Engineer: The target is a DUF1905 domain-containing protein, with this sequence: MDGDIGAGDTEFVFAGRVVEWRGPAPYYFVPVPDEESADIAAVAALATYGWGVIPVRARIGGTAFETSLFPKDGGYLLPLKNAVRKPEELAAGDDVRVEMEVLLRRP

The starting nanobody, numbered sequentially along its chain, is: QLQLVESGGGLVQAGGSLRLSCTASGSGLIMGWFRQGPGKEREFVAVIYVIFGDTYYVDSVKGRFTISRDNAKNTLYLQMNSLKSEDTAVYYCAALVFLDYSNEDYWGKGTRVTVSS

In silico complex, binder last:
């Protein structure tokens, strides 16, 4: 049934691999897979503030957090701050399971 | 509190160039320029994703405007070439900062650009 409208269309579970991006300082991300990225793009106008980032609530292992997806190369990257990486002992190259909800625009 | 102060606006003839500057008291994760023309809603002009260095522009300015940033001076620039009368607007520097994950953005007071034909 193609009737998942509203909150059901904003929740995602996916696997990804932690990558490091070395700009002025090292940053860590999980790329969102292509299929999920397309689904996220379909609701992006309801969530974004016009900056191109998508606010999300996510959980990896036992750690829940809020952040925003960064657009990159036609898809999205989930940033991993130290408050997530340290408790879950995440390093570049690790495979992780992500549970994620796109947060629709807040009042 | 992040403070943003624009400068470099003014009156210029069509076809001319201006360079806008925005001095920031710190850095955001995303910085950019927006503009509001007479009787129009504020629109996106250009952004830079500071971590990656990627830049994006509204189609109407592609090839004419260039956003750049001087990390040492905490200064954001918008080089505007081949200016047209429709570029007349107040230009705002803006930043999105990840200090507490509240998605709060910061805005300057704006600098006025008038393009005469």
């Amino acid at each position: 049934m193609d009737g998942d409208i509203g909150a059901g269309d904003t929740e995602f579970v996916f696997a990804g691999r932690v990558v490091e991006w070395r700009g002025p300082a090292p940053y860590y991300f999980v790329p969102v897979p292509d299929e999920e990225s397309a689904d996220i793009a379909a609701v992006a106008a309801l969530a974004t503030y016009g900056w191109g980032v998508i606010p999300v609530r996510a959980r990896i292992g036992g750690t829940a957090f809020e952040t925003s997806l960064f657009p990159k190369d036609g898809g999205y990257l989930l940033p991993l701050k130290n408050a997530v990486r340290k408790p879950e002992e995440l390093a570049a190259g690790d495979d992780v399971r992500v549970e994620m909800e796109v947060l629709l625009r807040r009042p | 509190q992040l403070q943003l102060v624009e400068s470099g606006g003014g009156l210029v003839q069509a076809g001319g160039s201006l360079r806008l500057s925005c001095t920031a008291s710190g850095s955001g994760l995303i910085m950019g320029w927006f503009r509001q023309g007479p009787g129009k809603e504020r629109e996106f002009v250009a952004v830079i994703y500071v971590i990656f260095g990627d830049t994006y522009y509204v189609d109407s300015v592609k090839g004419r405007f260039t956003i750049s940033r001087d990390n040492a001076k905490n200064t954001l620039y918008l080089q505007m070439n081949s200016l047209k009368s429709e570029d007349t607007a107040v230009y705002y520097c803006a930043a999105l900062v990840f200090l507490d994950y509240s998605n709060e953005d910061y805005w300057g007071k704006g600098t006025r650009v008038t393009v005469s034909s």

Analyst: All structures and binding changes here are computed predictions, not measurements.

Engineer: The first trial puts aspartate in place of the binder's Leu29 in CDR1, and glutamate in place of both Asp100 and Asp105 in CDR3. Does that favour binding?

Analyst: It is predicted to, and this becomes the parent, the best design so far, on which further edits are made. Position 29 gives up packing on target Phe70, Glu100 grazes target Asn82, and Glu105 keeps the hydrogen bond and packing with target Trp51. Binder Leu99 also gains contact with target Tyr27. No single edit can take the credit.

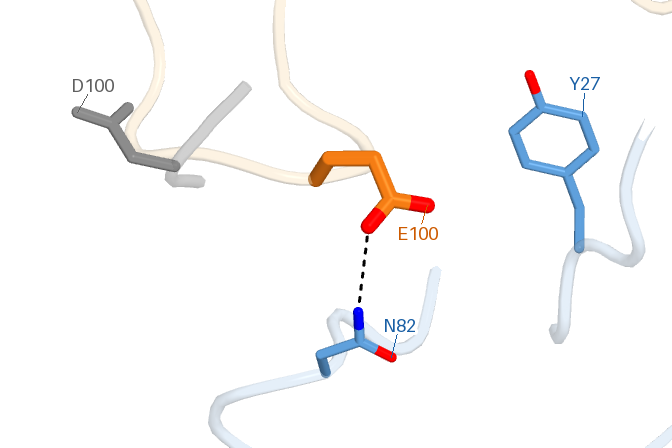
Glutamate in place of Asp100, with the old side chain overlaid in gray, the new one orange, and target Tyr27 and Asn82 blue. These views use one predicted model apiece and draw its polar contacts as dashes; the text counts only contacts that most of the models share.

Engineer: Is binding worse or better with tyrosine in place of Asn103, in CDR3?

Analyst: Worse, by prediction, so the parent stays. Asn103 rests against target Thr67, whereas the tyrosine variant cannot be placed reliably. The ring may be too bulky there.

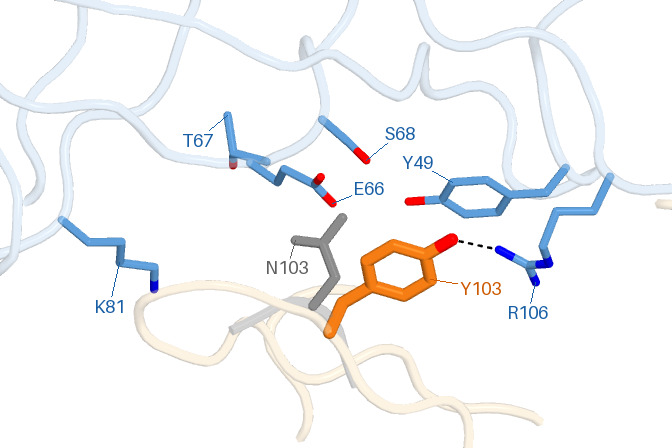
Tyrosine in place of Asn103, near target Glu66, Thr67 and Ser68.

Engineer: What does phenylalanine in place of Tyr101, in the same loop, mean for target engagement?

Analyst: No change is expected, and the edit is not kept. Tyr101 hydrogen-bonds to target Lys81 through its backbone, while phenylalanine only brushes that residue. The bond apparently contributes little.

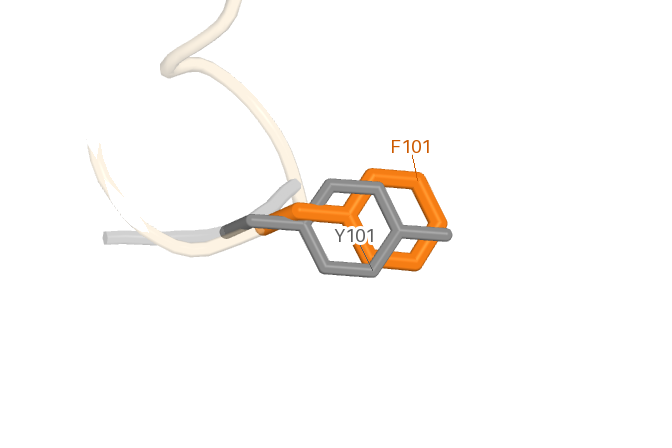
Phenylalanine in place of Tyr101, with no target residue close enough to draw.

Engineer: Does leucine in place of Phe52, in CDR2, favour or disfavour binding?

Analyst: It disfavours predicted binding, so Phe52 stays. Its ring lies against target Trp21, Phe29, Phe70, Lys72 and Leu77. Leucine yields no dependable pose, so I can only infer that this largely hydrophobic patch prefers a broad aromatic side chain.

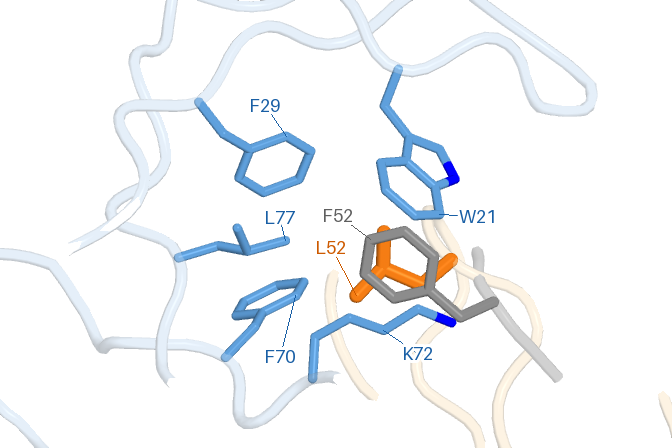
Leucine in place of Phe52, among target Trp21, Phe29, Phe70, Lys72 and Leu77.

Engineer: Is binding better or worse with tyrosine in place of Gly32, just after CDR1?

Analyst: It is computed to be worse, and glycine remains. Gly32 lightly touches target Trp51, and the variant's placement is uncertain. Having no side chain here may leave room for the tryptophan, which several binder residues surround.

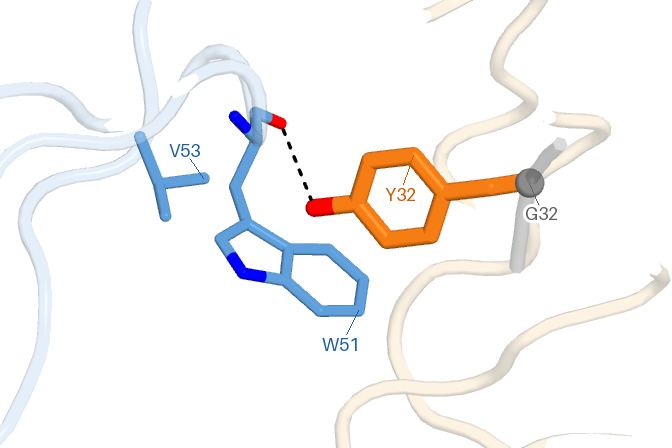
Tyrosine in place of Gly32, beside target Trp51 and Val53.

Engineer: How does engagement respond to alanine in place of Val47, just before CDR2?

Analyst: It is predicted to stay about the same, so the parent stands. Valine packs against target Trp51, which alanine hardly reaches, and binder Glu105 loses its packing there too. Those contacts seem dispensable.

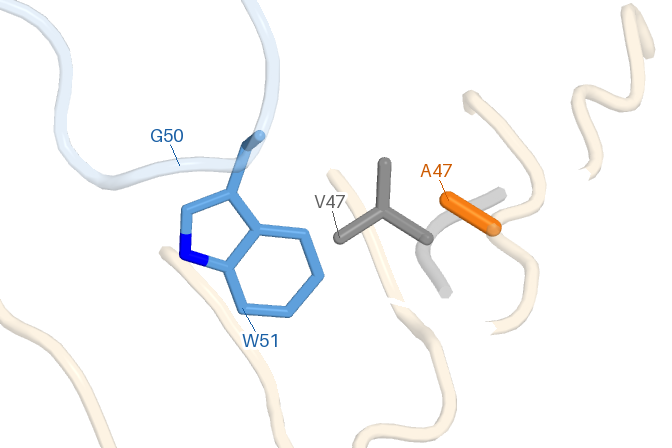
Alanine in place of Val47, near target Gly50 and Trp51.

Engineer: Does tryptophan in place of Asp54, in CDR2, favour or disfavour binding?

Analyst: Neither, in the prediction, and Asp54 stays. A salt bridge to target Lys72 gives way to packing against that lysine, while binder Phe52 loses contact with target Lys72 and Leu77. The gain and losses may cancel.

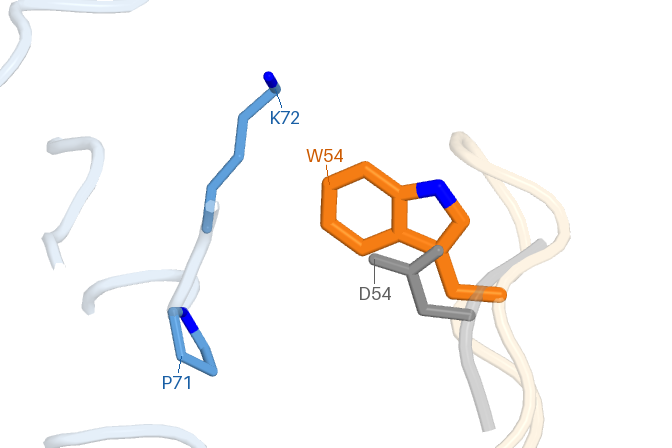
Tryptophan in place of Asp54, beside target Pro71 and Lys72.

Engineer: Is binding worse or better with proline in place of Ile51, also in CDR2?

Analyst: Better, as modelled, making this the new parent. Isoleucine lies against target Trp21, Tyr27 and Phe70. Proline keeps the latter two, adds target Phe29 and forms a backbone hydrogen bond to Trp21. Its ring restricts the backbone, perhaps holding the loop in a shape that suits this aromatic surface. Elsewhere, binder Asp29 gains a hydrogen bond to target Tyr27 and a salt bridge to Lys81, and binder Glu100 pairs backbone to backbone with target Glu66, although binder Val47 and Leu99 lose packing.

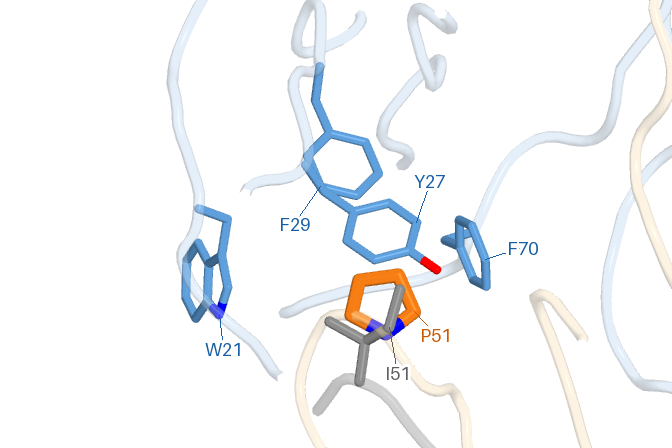
Proline in place of Ile51, among target Trp21, Tyr27, Phe29 and Phe70.

Engineer: What follows for engagement with valine in place of Ile30, in CDR1?

Analyst: Stronger engagement is expected, and the edit is carried forward. Isoleucine contacts target Trp51, Val53 and Phe70. Valine keeps only Trp51, but binder Phe98 now reaches Val53. Trimming one carbon may let neighbouring side chains settle better.

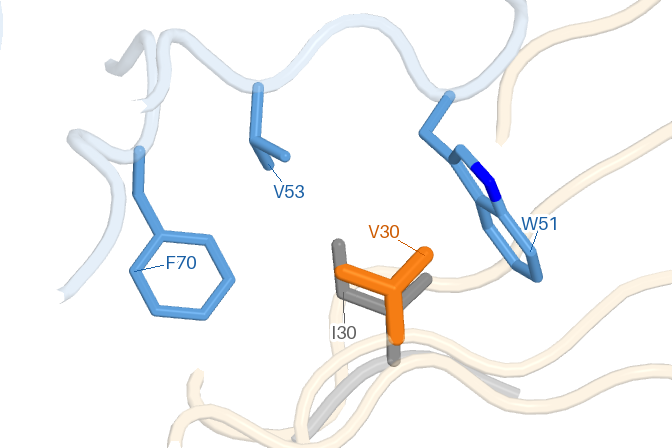
Valine in place of Ile30, near target Trp51, Val53 and Phe70.

Engineer: Does tyrosine in place of Phe98, in CDR3, favour binding?

Analyst: It is predicted to disfavour binding and is dropped. Phe98 packs against target Val53, Thr67, Ser68, Phe70 and Pro79, and its backbone bonds to Lys81. Tyrosine retains only Ser68, Phe70 and Pro79, and binder Glu100 loses its bond to target Glu66. The added hydroxyl may fit poorly in this close-packed site.

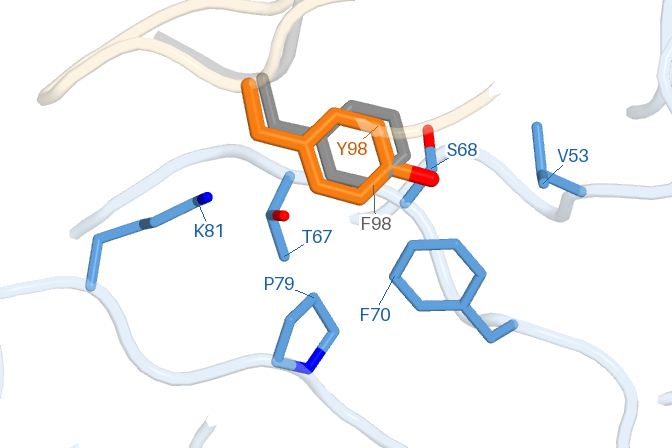
Tyrosine in place of Phe98, among target Val53, Thr67, Ser68, Phe70, Pro79 and Lys81.

Engineer: Is binding better or worse with glutamine in place of Asp29?

Analyst: Far worse, by prediction, so Asp29 stays. Neutral glutamine rests on target Phe70, giving up the hydrogen bond to Tyr27 and the salt bridge to Lys81. Binder Phe98 also loses contacts. New hydrogen bonds from binder Leu99 and Asn103 to that lysine apparently cannot compensate.

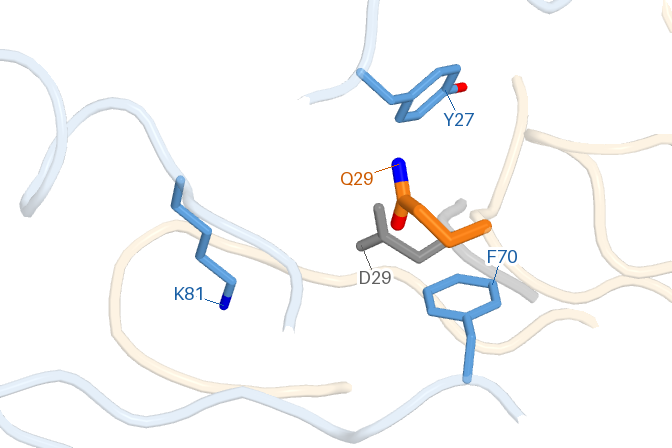
Glutamine in place of Asp29, near target Tyr27, Phe70 and Lys81.

Engineer: What happens to engagement with arginine in place of Tyr56, just after CDR2, plus alanine in place of Leu96 and aspartate in place of Tyr101 in CDR3?

Analyst: It is expected to weaken, and none is kept. Arg56 loses tyrosine's light touch on target Pro71, Ala96 still meets target Trp51, and position 101 shifts from grazing target Glu66 to grazing Lys81 and Ala83. Binder Asp29 loses both polar links, and binder Asp54 nears the like-charged target Asp73. Either could hurt, but the edits' effects cannot be separated.

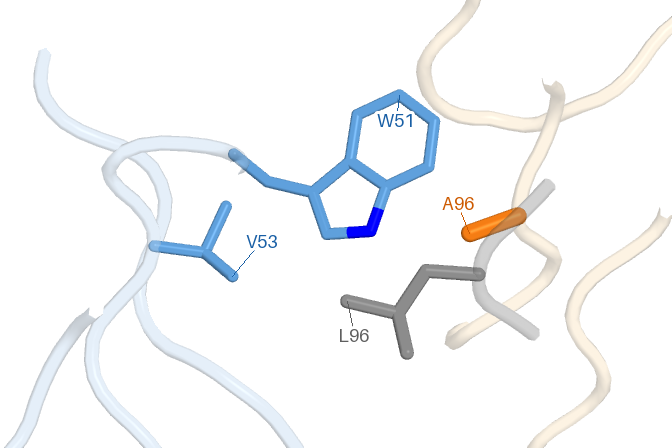
Alanine in place of Leu96, beside target Trp51 and Val53.

Engineer: Take glutamate in place of Asp29, with aspartate in place of both Glu100 and Asn103. Does that favour or disfavour binding?

Analyst: It disfavours modelled binding, so the parent stands. Glu29 lies on target Phe70 instead of bonding to Tyr27 and Lys81. Asp100 loses the backbone bond to target Glu66 and packing on Ala83, while Asp103 keeps a hydrogen bond to target Ser68 but lets go of Thr67. Side-chain length may matter as well as charge, though no edit is isolated.

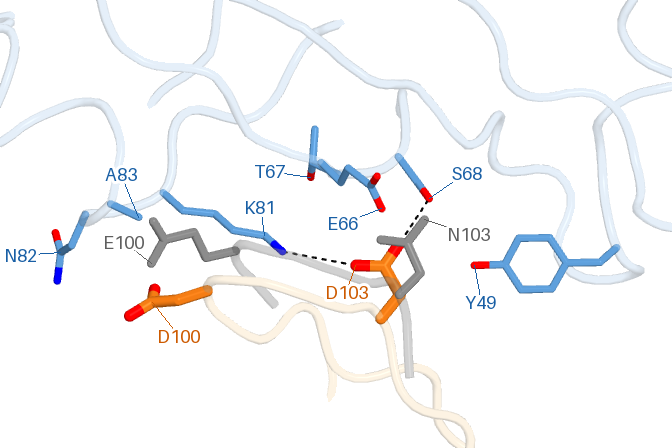
Aspartate in place of both Asn103 and Glu100, near target Glu66, Thr67, Ser68, Lys81 and Ala83.

Engineer: Is binding worse or better with leucine in place of Tyr101?

Analyst: Neither; predicted binding is about the same, and tyrosine stays. Both residues merely skim target Glu66, suggesting a peripheral position.

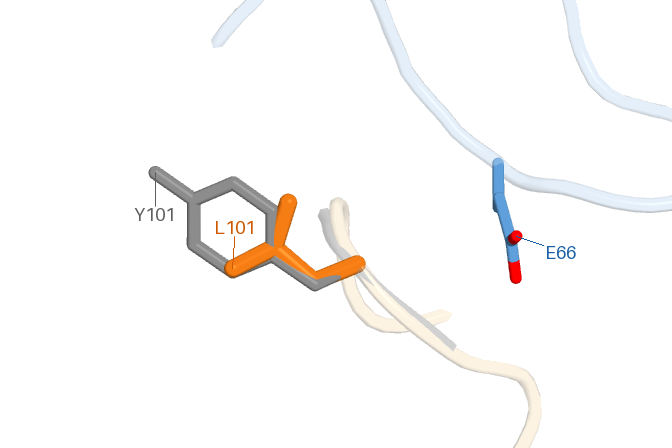
Leucine in place of Tyr101, beside target Glu66.

Engineer: How does engagement change with asparagine in place of Phe98, aspartate in place of Glu100 and leucine in place of Tyr101?

Analyst: Weaker engagement is predicted, and the set is dropped. Asn98 holds none of the ring's contacts, Asp100 touches target Glu66 without the backbone bond, and binder Asn103 loses target Thr67 and Ser68. Leu101 does gain packing on the target's Tyr49 and Leu103. Losing the ring at 98 is a plausible cause, but this trial cannot single it out.

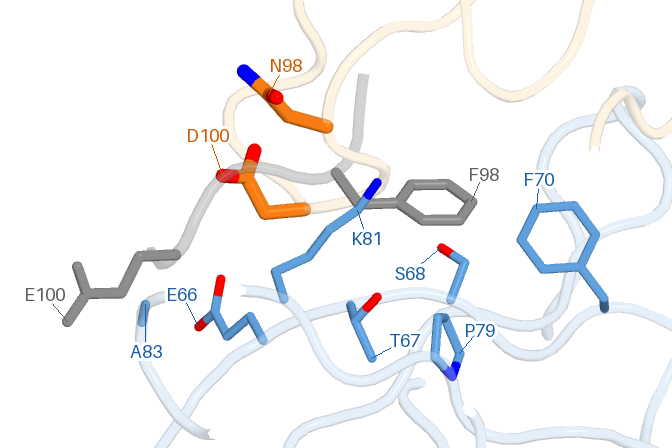
Asparagine in place of Phe98 and aspartate in place of Glu100, near target Glu66, Thr67, Phe70 and Pro79.

Engineer: On the present parent, does phenylalanine in place of Tyr101 favour or disfavour binding?

Analyst: Again neither, as computed, so the parent is unchanged. Tyrosine brushes target Glu66, and phenylalanine brushes both that and Ala64. The hydroxyl appears unimportant.

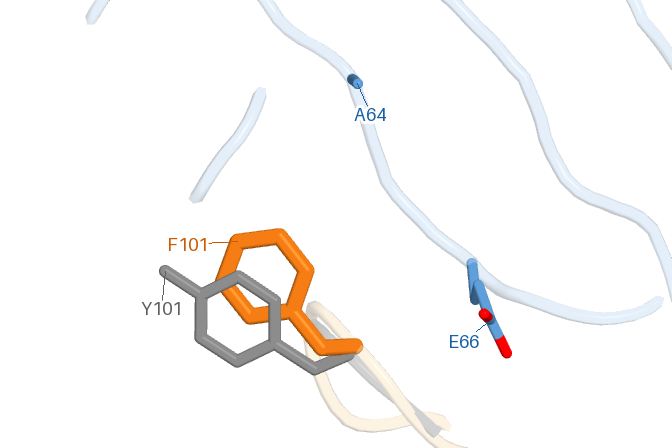
Phenylalanine in place of Tyr101, near target Ala64 and Glu66.

Engineer: Is binding better or worse with valine in place of Phe52?

Analyst: Worse, in the prediction, and Phe52 remains. In this parent the ring contacts target Trp21, Phe70 and Lys72, whereas valine meets Trp21 and Phe29. As with leucine, a smaller aliphatic side chain seems unable to span the patch.

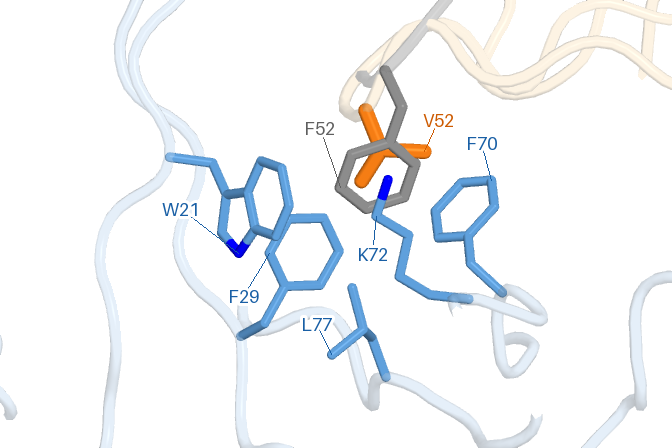
Valine in place of Phe52, among target Trp21, Phe29, Phe70, Lys72 and Leu77.

Engineer: What does arginine in place of the binder's Tyr49, in CDR2, mean for engagement?

Analyst: Stronger engagement is expected, and the edit is kept. Arginine preserves the packing on target Val53, Phe70 and Pro71, while the hydrogen bond moves from the backbone of target Trp51 to that of Gly52. Binder Val30, Phe44 and Val47 gain contact with target Val53, Gly50 and Trp51, respectively. The long, flexible side chain may seat this target loop better, outweighing losses that include binder Asp54's salt bridge and Phe98's backbone bond.

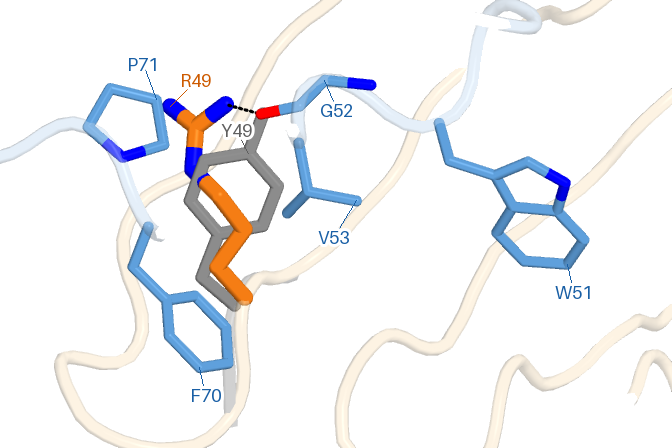
Arginine in place of Tyr49, near target Trp51, Gly52, Val53, Phe70 and Pro71.

Engineer: Which design is best overall?

Analyst: That one, predicted to bind far better than the start, with a confidently modelled interface. It carries Asp29, Val30, Arg49, Pro51, Glu100 and Glu105: QLQLVESGGGLVQAGGSLRLSCTASGSGDVMGWFRQGPGKEREFVAVIRVPFGDTYYVDSVKGRFTISRDNAKNTLYLQMNSLKSEDTAVYYCAALVFLEYSNEEYWGKGTRVTVSS

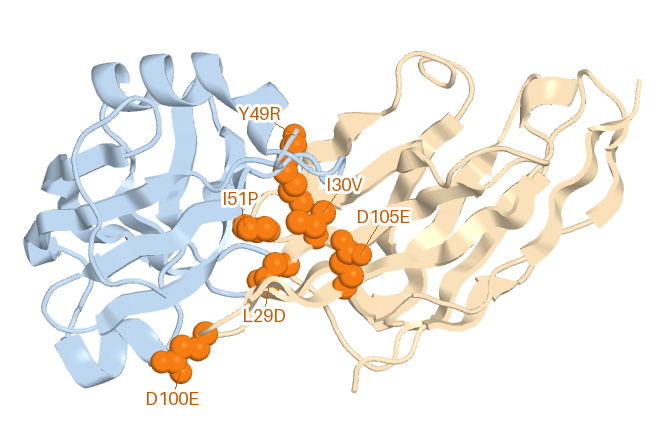
The final complex, with the target pale blue, the binder pale orange and side chains that differ from the start as orange spheres.

Engineer: What does this target want from a binder?

Analyst: The predictions favour a mostly hydrophobic cradle for target Trp51, formed by binder Val30, Phe34, Val47, Ala94, Leu96 and Trp107, with a hydrogen bond from Glu105. They favour binder Pro51 and Phe52 on the aromatic patch around target Trp21 and Phe29, and binder Phe98 against target Phe70 and Pro79.

Among polar contacts, they favour a short acidic side chain at 29 for target Tyr27 and Lys81, and arginine at 49 for the backbone of target Gly52. Binder Glu100 and Asn103 bond along the target strand from Glu66 to Ser68. Binder positions 47, 54 and 101 tolerate the single edits tried. The predictions argue against tyrosine at 32, 98 or 103, smaller aliphatic residues at 52 and, above all, trading Asp29 for neutral glutamine.